# Designing a nanobody against the strands and helix of a DUF503 protein

How do you grip a surface where greasy and charged side chains sit side by side? That is the problem at this site on a bacterial DUF503 domain-containing protein. Its strands expose acids, arginines and a tyrosine, while a neighboring helix offers methionine and leucine. A binder must cover nonpolar surface without stranding charges away from water.

Target sequence: MHVGTCEIRLRLHQIDSLKAKRGICKSLVAQLRNRFNVSVSEVEHLDSKEYLGLGIGSVSSSKAVIDQSFMRILEVLSDDRRFEVEDYAQTYL

Starting nanobody: QVQLQESGGGSVQPGGSLTLSCAASGYTDDILITGWFRQAPGKENEGVAAIISSGIVITYADSVKGRFTISRDNAKDTVYLRMNSLKPEDTAIYYCASRPPGSRLGSEYDYWGQGTQVTVSS

Modelled complex:
Amino acid sequence: MHVGTCEIRLRLHQIDSLKAKRGICKSLVAQLRNRFNVSVSEVEHLDSKEYLGLGIGSVSSSKAVIDQSFMRILEVLSDDRRFEVEDYAQTYL
Amino acid sequence: QVQLQESGGGSVQPGGSLTLSCAASGYTDDILITGWFRQAPGKENEGVAAIISSGIVITYADSVKGRFTISRDNAKDTVYLRMNSLKPEDTAIYYCASRPPGSRLGSEYDYWGQGTQVTVSS
């Protein structure tokens, strides 16, 4: 059994309020949960209008499956015009 | 251990181009992210661009967007920085650095090259 985690810092493009950020965050978390077999939430920068910190976890019998999911998630995030991926970290337990 | 070696630095006139290379050797499984950094005289070290070992580009500094391109050749364990439309303000020592899996966000980069000088002057 493999358990992998990644952390992603997103830099938001000029949003007006924390309410608007939380809307982006809720939409994004729902999209990721629906498209990928992962656990995901905001875990850092909760009070920032400039940043959104995602924590993501996945379990599989295959490390390659976890890796593919994280890379596909990064591709989805990199194509989104509302923010940019600013940093990435990954670990296996 | 990971060893990083930069090459491709030199002197150019404003508007010129250079391509830097960062060749990795040793235990390259310990590389998750490779970044380019630069340090101008009397300035702090500045992040320029970063790329994940899968080839996904993370970010560019705002000052270089549209002019610089980071890329990776997976077969050669080599990361490149193509620098176009160079300006005098791009003059610096350029370093490549890598960060392993298992680090936290915002962690320092673990492995650093020795640097290559880029000079842009008329």

All the structures and binding outcomes here come from computation, and none has been measured. Residues are numbered sequentially along each chain, without an antibody numbering scheme.

At the start, the binder's CDR1 lies against the target's Y88, A89 and Q90. CDR2 spans the target's helix, at M71, L74 and E75, and the strand from V85 to Y88. CDR3 meets the target's E7, I8 and D87 through Q90. Each round mutates the best design so far and is compared with it.

## The loops around the target's Y88

Round 1 tries L105->I in CDR3, and this variant is predicted to bind on par with the starting design. Leucine rests against the target's E7, I8, D87, Y88 and A89. Isoleucine, which branches closer to the backbone, gives up Y88 and A89 but reaches R9. In CDR2, T59 picks up the target's E86 while I58 loses V85. These trades apparently cancel, and the mutation is not kept.

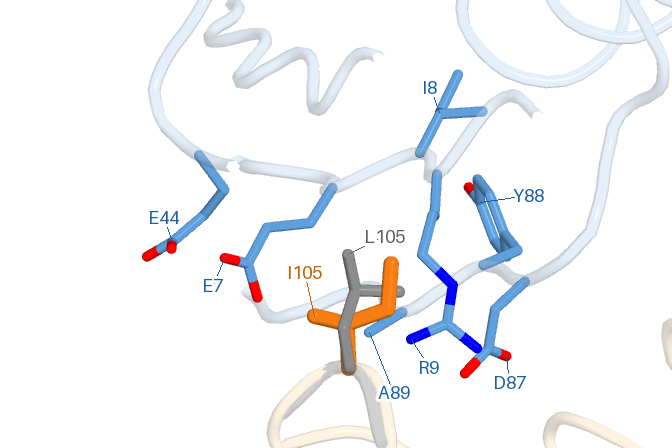
L105->I beside the target's E7, I8, R9 and D87, with the old side chain gray, the new one orange and target residues blue. Each close-up shows one of several predicted models, with close polar atoms joined by dashes; the text goes by what most predictions agree on, which may be fewer bonds.

Round 2 makes L32->F in CDR1, which seems to hurt predicted binding. Leucine touches the target's Y88, A89 and Q90, whereas phenylalanine misses A89. The binder's S54 and I58 also lose the target's M71 and V85, respectively, suggesting that the rigid ring shifts how the nanobody sits.

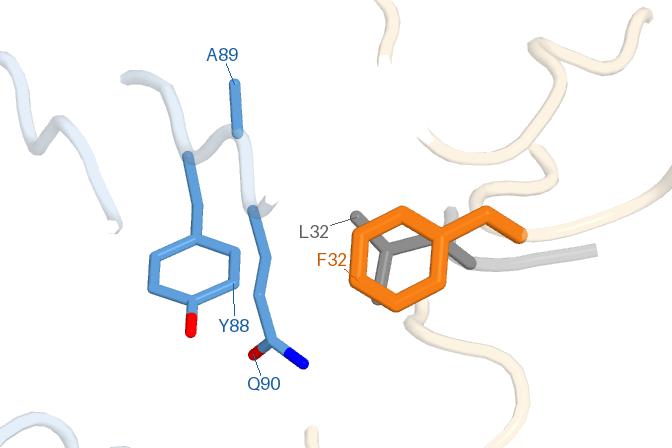
L32->F with the target's Y88, A89 and Q90.

When L32->K is applied in round 3, modelled binding weakens sharply. No reliable bound arrangement emerges, so there are no new contacts to inspect. Plausibly, lysine's charge is a poor replacement for leucine beside the target's Y88 to Q90, a stretch with no acid to pair with it.

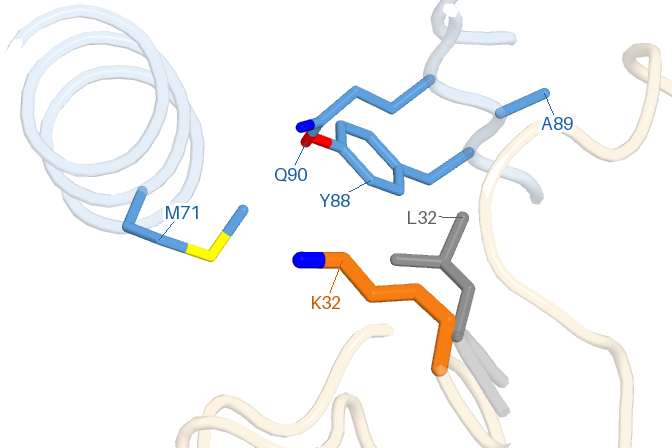
L32->K with the target's M71, Y88, A89 and Q90.

Should the binder carry I52->W + G102->Y, as in round 4, its predicted affinity falls steeply, and its placement becomes uncertain. Originally, I52 in CDR2 leans on the target's Y88, and G102 in CDR3 makes a backbone-to-backbone hydrogen bond with the target's Q90. Either large ring could crowd the strand, but their effects cannot be separated.

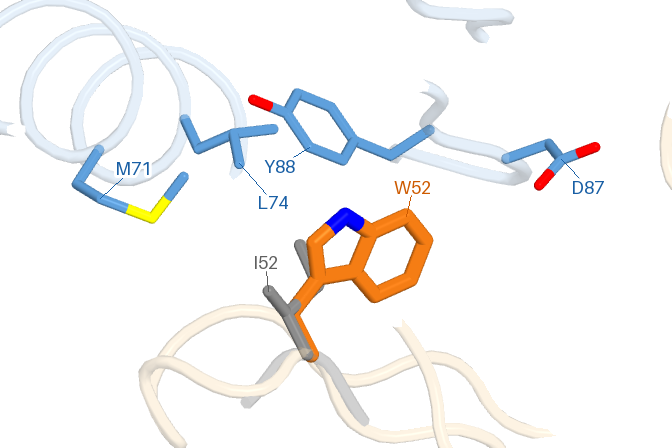
I52->W near the target's M71, L74 and Y88, with the variant laid onto the earlier design's pose.

In round 5, the L32->W variant is expected to bind far more weakly than the best design so far. Leucine's fit against the target's Y88 to Q90 gives way to no dependable complex. With phenylalanine also unfavorable, the likely lesson is that this spot has little room for aromatic bulk.

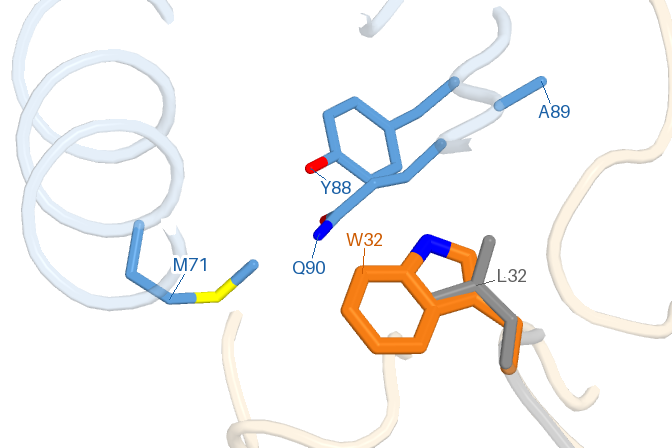
L32->W with the target's M71, Y88, A89 and Q90.

Round 6 combines S103->G + L105->I in CDR3, and the pair looks neutral for predicted binding. Glycine, like serine, only grazes the target's A89, Q90 and T91, so the hydroxyl appears dispensable. Isoleucine keeps leucine's partners this time and adds the target's R9, without evident benefit. The starting design stays.

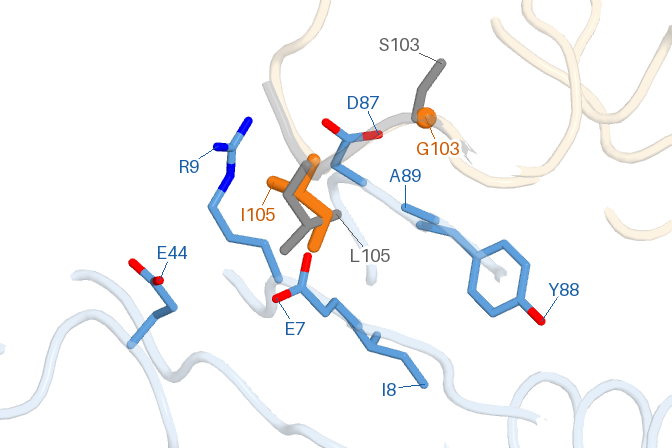
S103->G + L105->I near the target's E7, I8, R9 and D87 to A89.

With L32->S in round 7, the modelled interaction weakens. Small, polar serine makes no lasting contact with the target, leaving leucine's place against Y88, A89 and Q90 unfilled. Since smaller, larger and charged replacements all fare worse, position 32 seems to need a medium-sized aliphatic side chain.

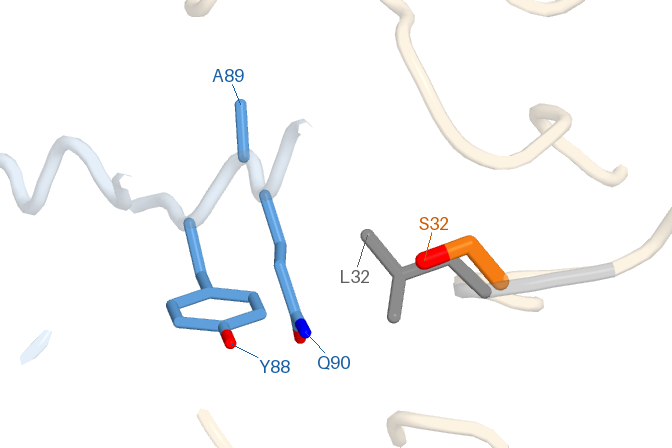
L32->S with the target's Y88, A89 and Q90.

## CDR3 and the target's acids

Round 8 introduces R99->D + L105->K, and predicted affinity drops a long way, with no trustworthy binding geometry. The binder's R99 normally forms a salt bridge with the target's D87 and a hydrogen bond to the backbone of Y88. Aspartate would confront D87 with a like charge, while lysine puts a charge where leucine lay across the strands. Either could be responsible.

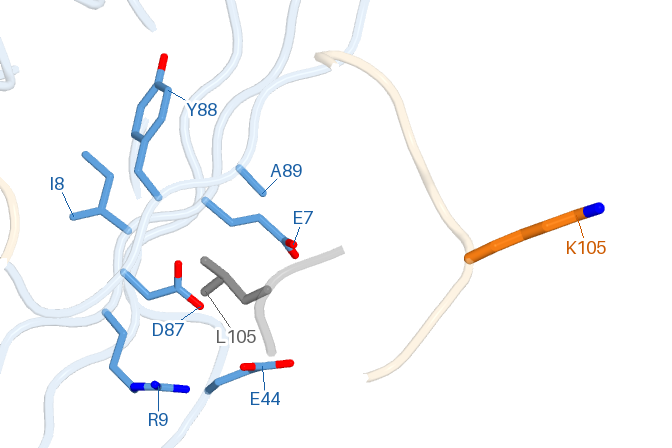
L105->K near the target's E7, R9 and D87, with the variant laid onto the earlier design's pose.

Round 9's L32->F + R99->Q variant is predicted to bind much more weakly, again without a convincing complex. Glutamine can donate hydrogen bonds but cannot replace arginine's salt bridge to the target's D87. Phenylalanine alone was less damaging, so the change at 99 probably adds to the harm.

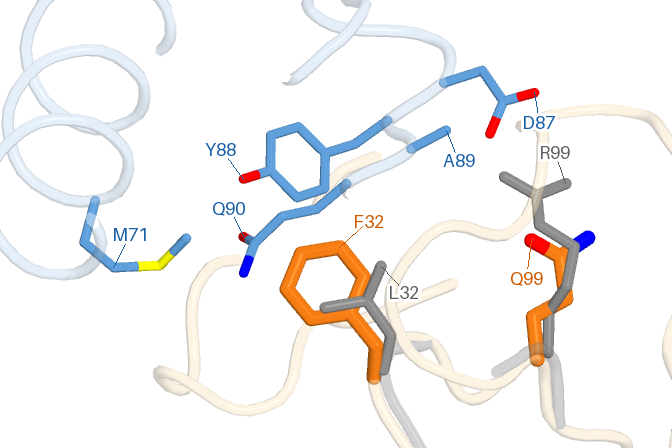
L32->F + R99->Q near the target's D87 to Q90, with the variant laid onto the earlier design's pose.

Round 10 tests R99->G alone, which badly hurts computed binding and leaves the nanobody's position unresolved. Glycine has no side chain to reach the target's D87 or the backbone of Y88, and it may loosen the loop too. This isolates R99 as important, presumably because its guanidinium group serves both partners at once.

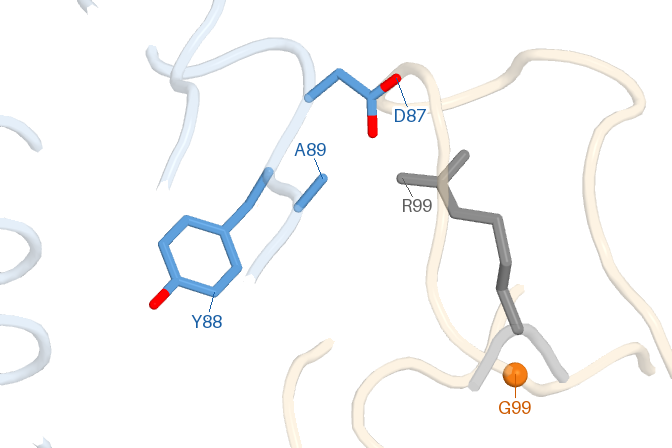
R99->G near the target's D87, Y88 and A89, with the variant laid onto the earlier design's pose.

When R104->I is applied in round 11, predicted binding stays about the same. This CDR3 arginine only brushes the target's E7 and A89, and isoleucine brushes A89 alone. Elsewhere, the binder's T59 gains a backbone hydrogen bond with the target's V85. A peripheral arginine evidently matters less than an engaged one, and the mutation is set aside.

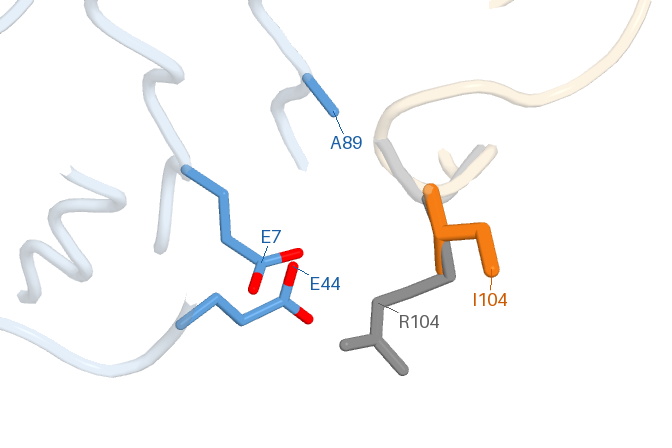
R104->I with the target's E7, E44 and A89.

## CDR2 and CDR3 along the strands

Should the binder carry I58->L, round 12's mutation in CDR2, its predicted affinity rises. Isoleucine sits against the target's V85 and E86, while leucine only skims V85 through Y88. The gains appear next door, where the binder's T59 now hydrogen-bonds to the target's E84 and rests on E86. Moving the side-chain branch outward may let this segment settle closer. This becomes the best design so far.

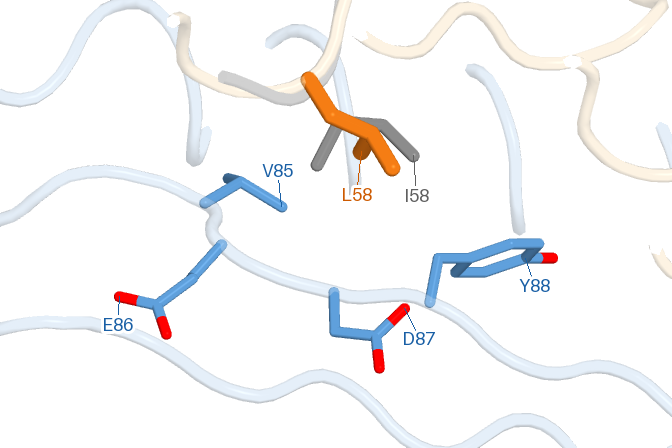
I58->L with the target's V85, E86, D87 and Y88.

In round 13, the S103->V + L105->I variant is expected to bind more strongly than the L58 design. Valine stays peripheral, grazing the target's A89 and T91 but no longer Q90. Isoleucine retains leucine's contacts with the target's E7 to R9 and D87 to A89, and adds a backbone hydrogen bond to E7.

Both new residues are beta-branched, which may steady CDR3. L105->I was neutral earlier, but that was before L58, and valine is never tested alone, so the credit belongs to the pair. Both are carried forward.

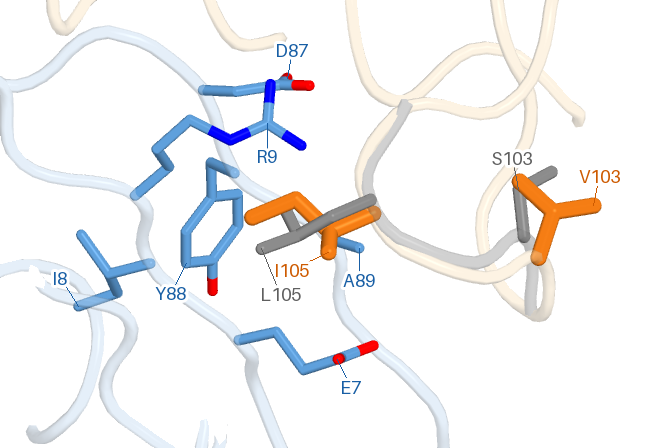
S103->V + L105->I near the target's E7, I8, R9 and D87 to A89.

Round 14 makes V57->P in CDR2, which seems to help predicted binding. Valine has no persistent target contact, and proline just brushes the target's S78. Around it, the binder's I52 gains the target's L74 and L58 settles onto E86, although I105 loses A89. Proline restricts the backbone, so it may hold the loop in a shape that suits both helix and strand. It joins the best design so far.

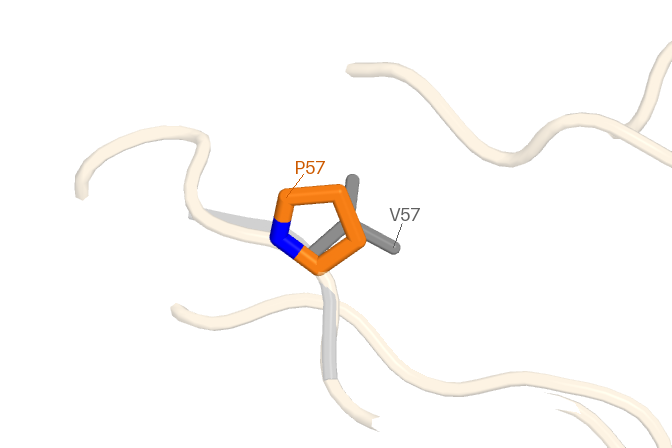
V57->P, with no target residue close enough to be drawn.

With T59->D in round 15, modelled binding is essentially unchanged. This CDR2 threonine hydrogen-bonds to the target's E84 and lies along E84 to E86. Aspartate keeps the backbone hydrogen bond with V85 and gains a salt bridge to the target's R11. However, it sets a negative charge beside E84, and the binder's framework K65 loses its salt bridge to that acid. The costs appear to offset the gain, so threonine stays.

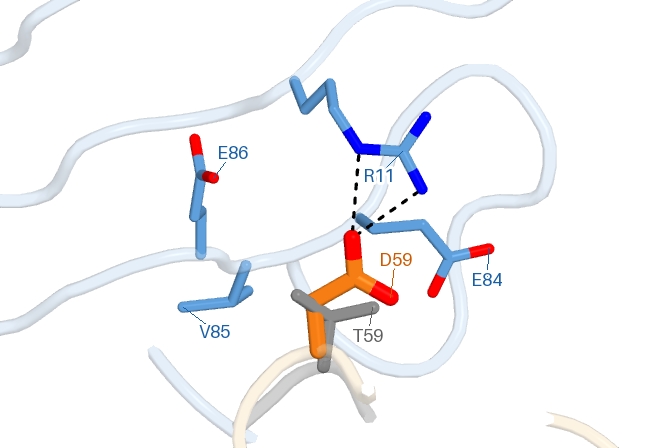
T59->D with the target's R11, E84, V85 and E86.

Round 16 tries I105->H, and predicted affinity falls. Histidine still meets the target's E7, R9, D87 and Y88 and picks up A89, but loses I8 and the backbone hydrogen bond to E7. A flat, polar ring probably fits across these strands less well than an aliphatic side chain. Isoleucine is retained.

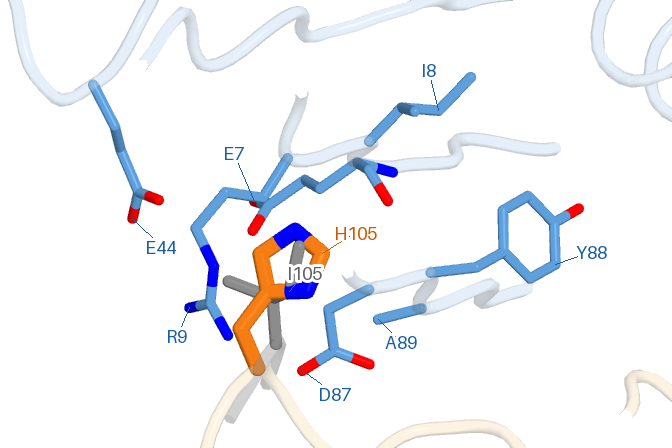
I105->H with the target's E7, I8, R9 and D87 to A89.

Round 17's R104->G variant is predicted to bind about as well as the best design so far. By now, R104 forms salt bridges with the target's E7 and E44, whereas glycine merely skims E7 and A89. The binder's I105 also trades the target's I8 for A89. The contacts alone do not explain why so little is lost, though salt bridges exposed to water often contribute little. Arginine stays.

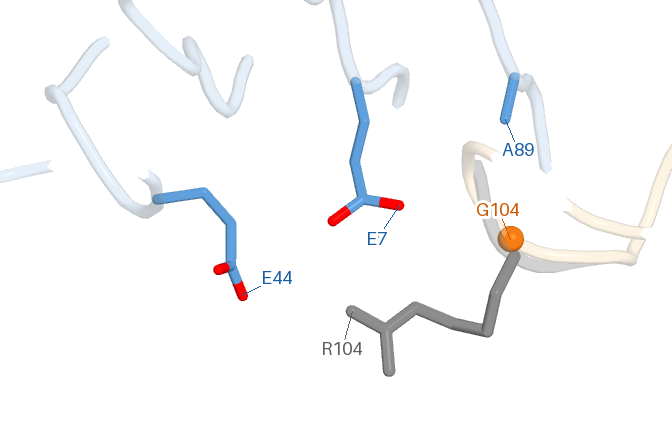
R104->G with the target's E7, E44 and A89.

## What this target wants

The best design overall comes from round 14 and carries V57->P + I58->L + S103->V + L105->I. It is predicted to bind far better than the start, with a confidently modelled interface.

Final nanobody: QVQLQESGGGSVQPGGSLTLSCAASGYTDDILITGWFRQAPGKENEGVAAIISSGIPLTYADSVKGRFTISRDNAKDTVYLRMNSLKPEDTAIYYCASRPPGVRIGSEYDYWGQGTQVTVSS

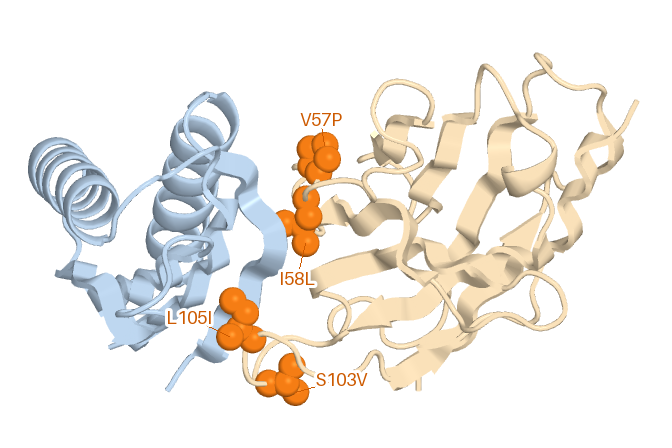
The whole final complex, with the target pale blue, the binder pale orange and side chains that differ from the start as orange spheres.

The predictions favor arginine at binder position 99, engaging the target's D87 and the backbone of Y88, and aliphatic side chains nearby: leucine at 32 and isoleucine or leucine at 105. The binder's I33 and I52 also cover Y88, while I52, S54 and I56 meet the helix, though none of these is varied alone.

They also favor a backbone that follows the target's strands, with hydrogen bonds from binder positions 59, 102, 105 and 106. Proline at 57, leucine at 58 and the pairing of V103 with I105 probably help by shaping the loops. Salt bridges at the edge look more negotiable, since neither adding one at 59 nor removing those at 104 shifts predicted binding appreciably.

The changes to avoid, by these predictions, are replacing R99, putting an aromatic, charged or small polar residue at 32, using histidine at 105, and installing large rings at 52 and 102 together.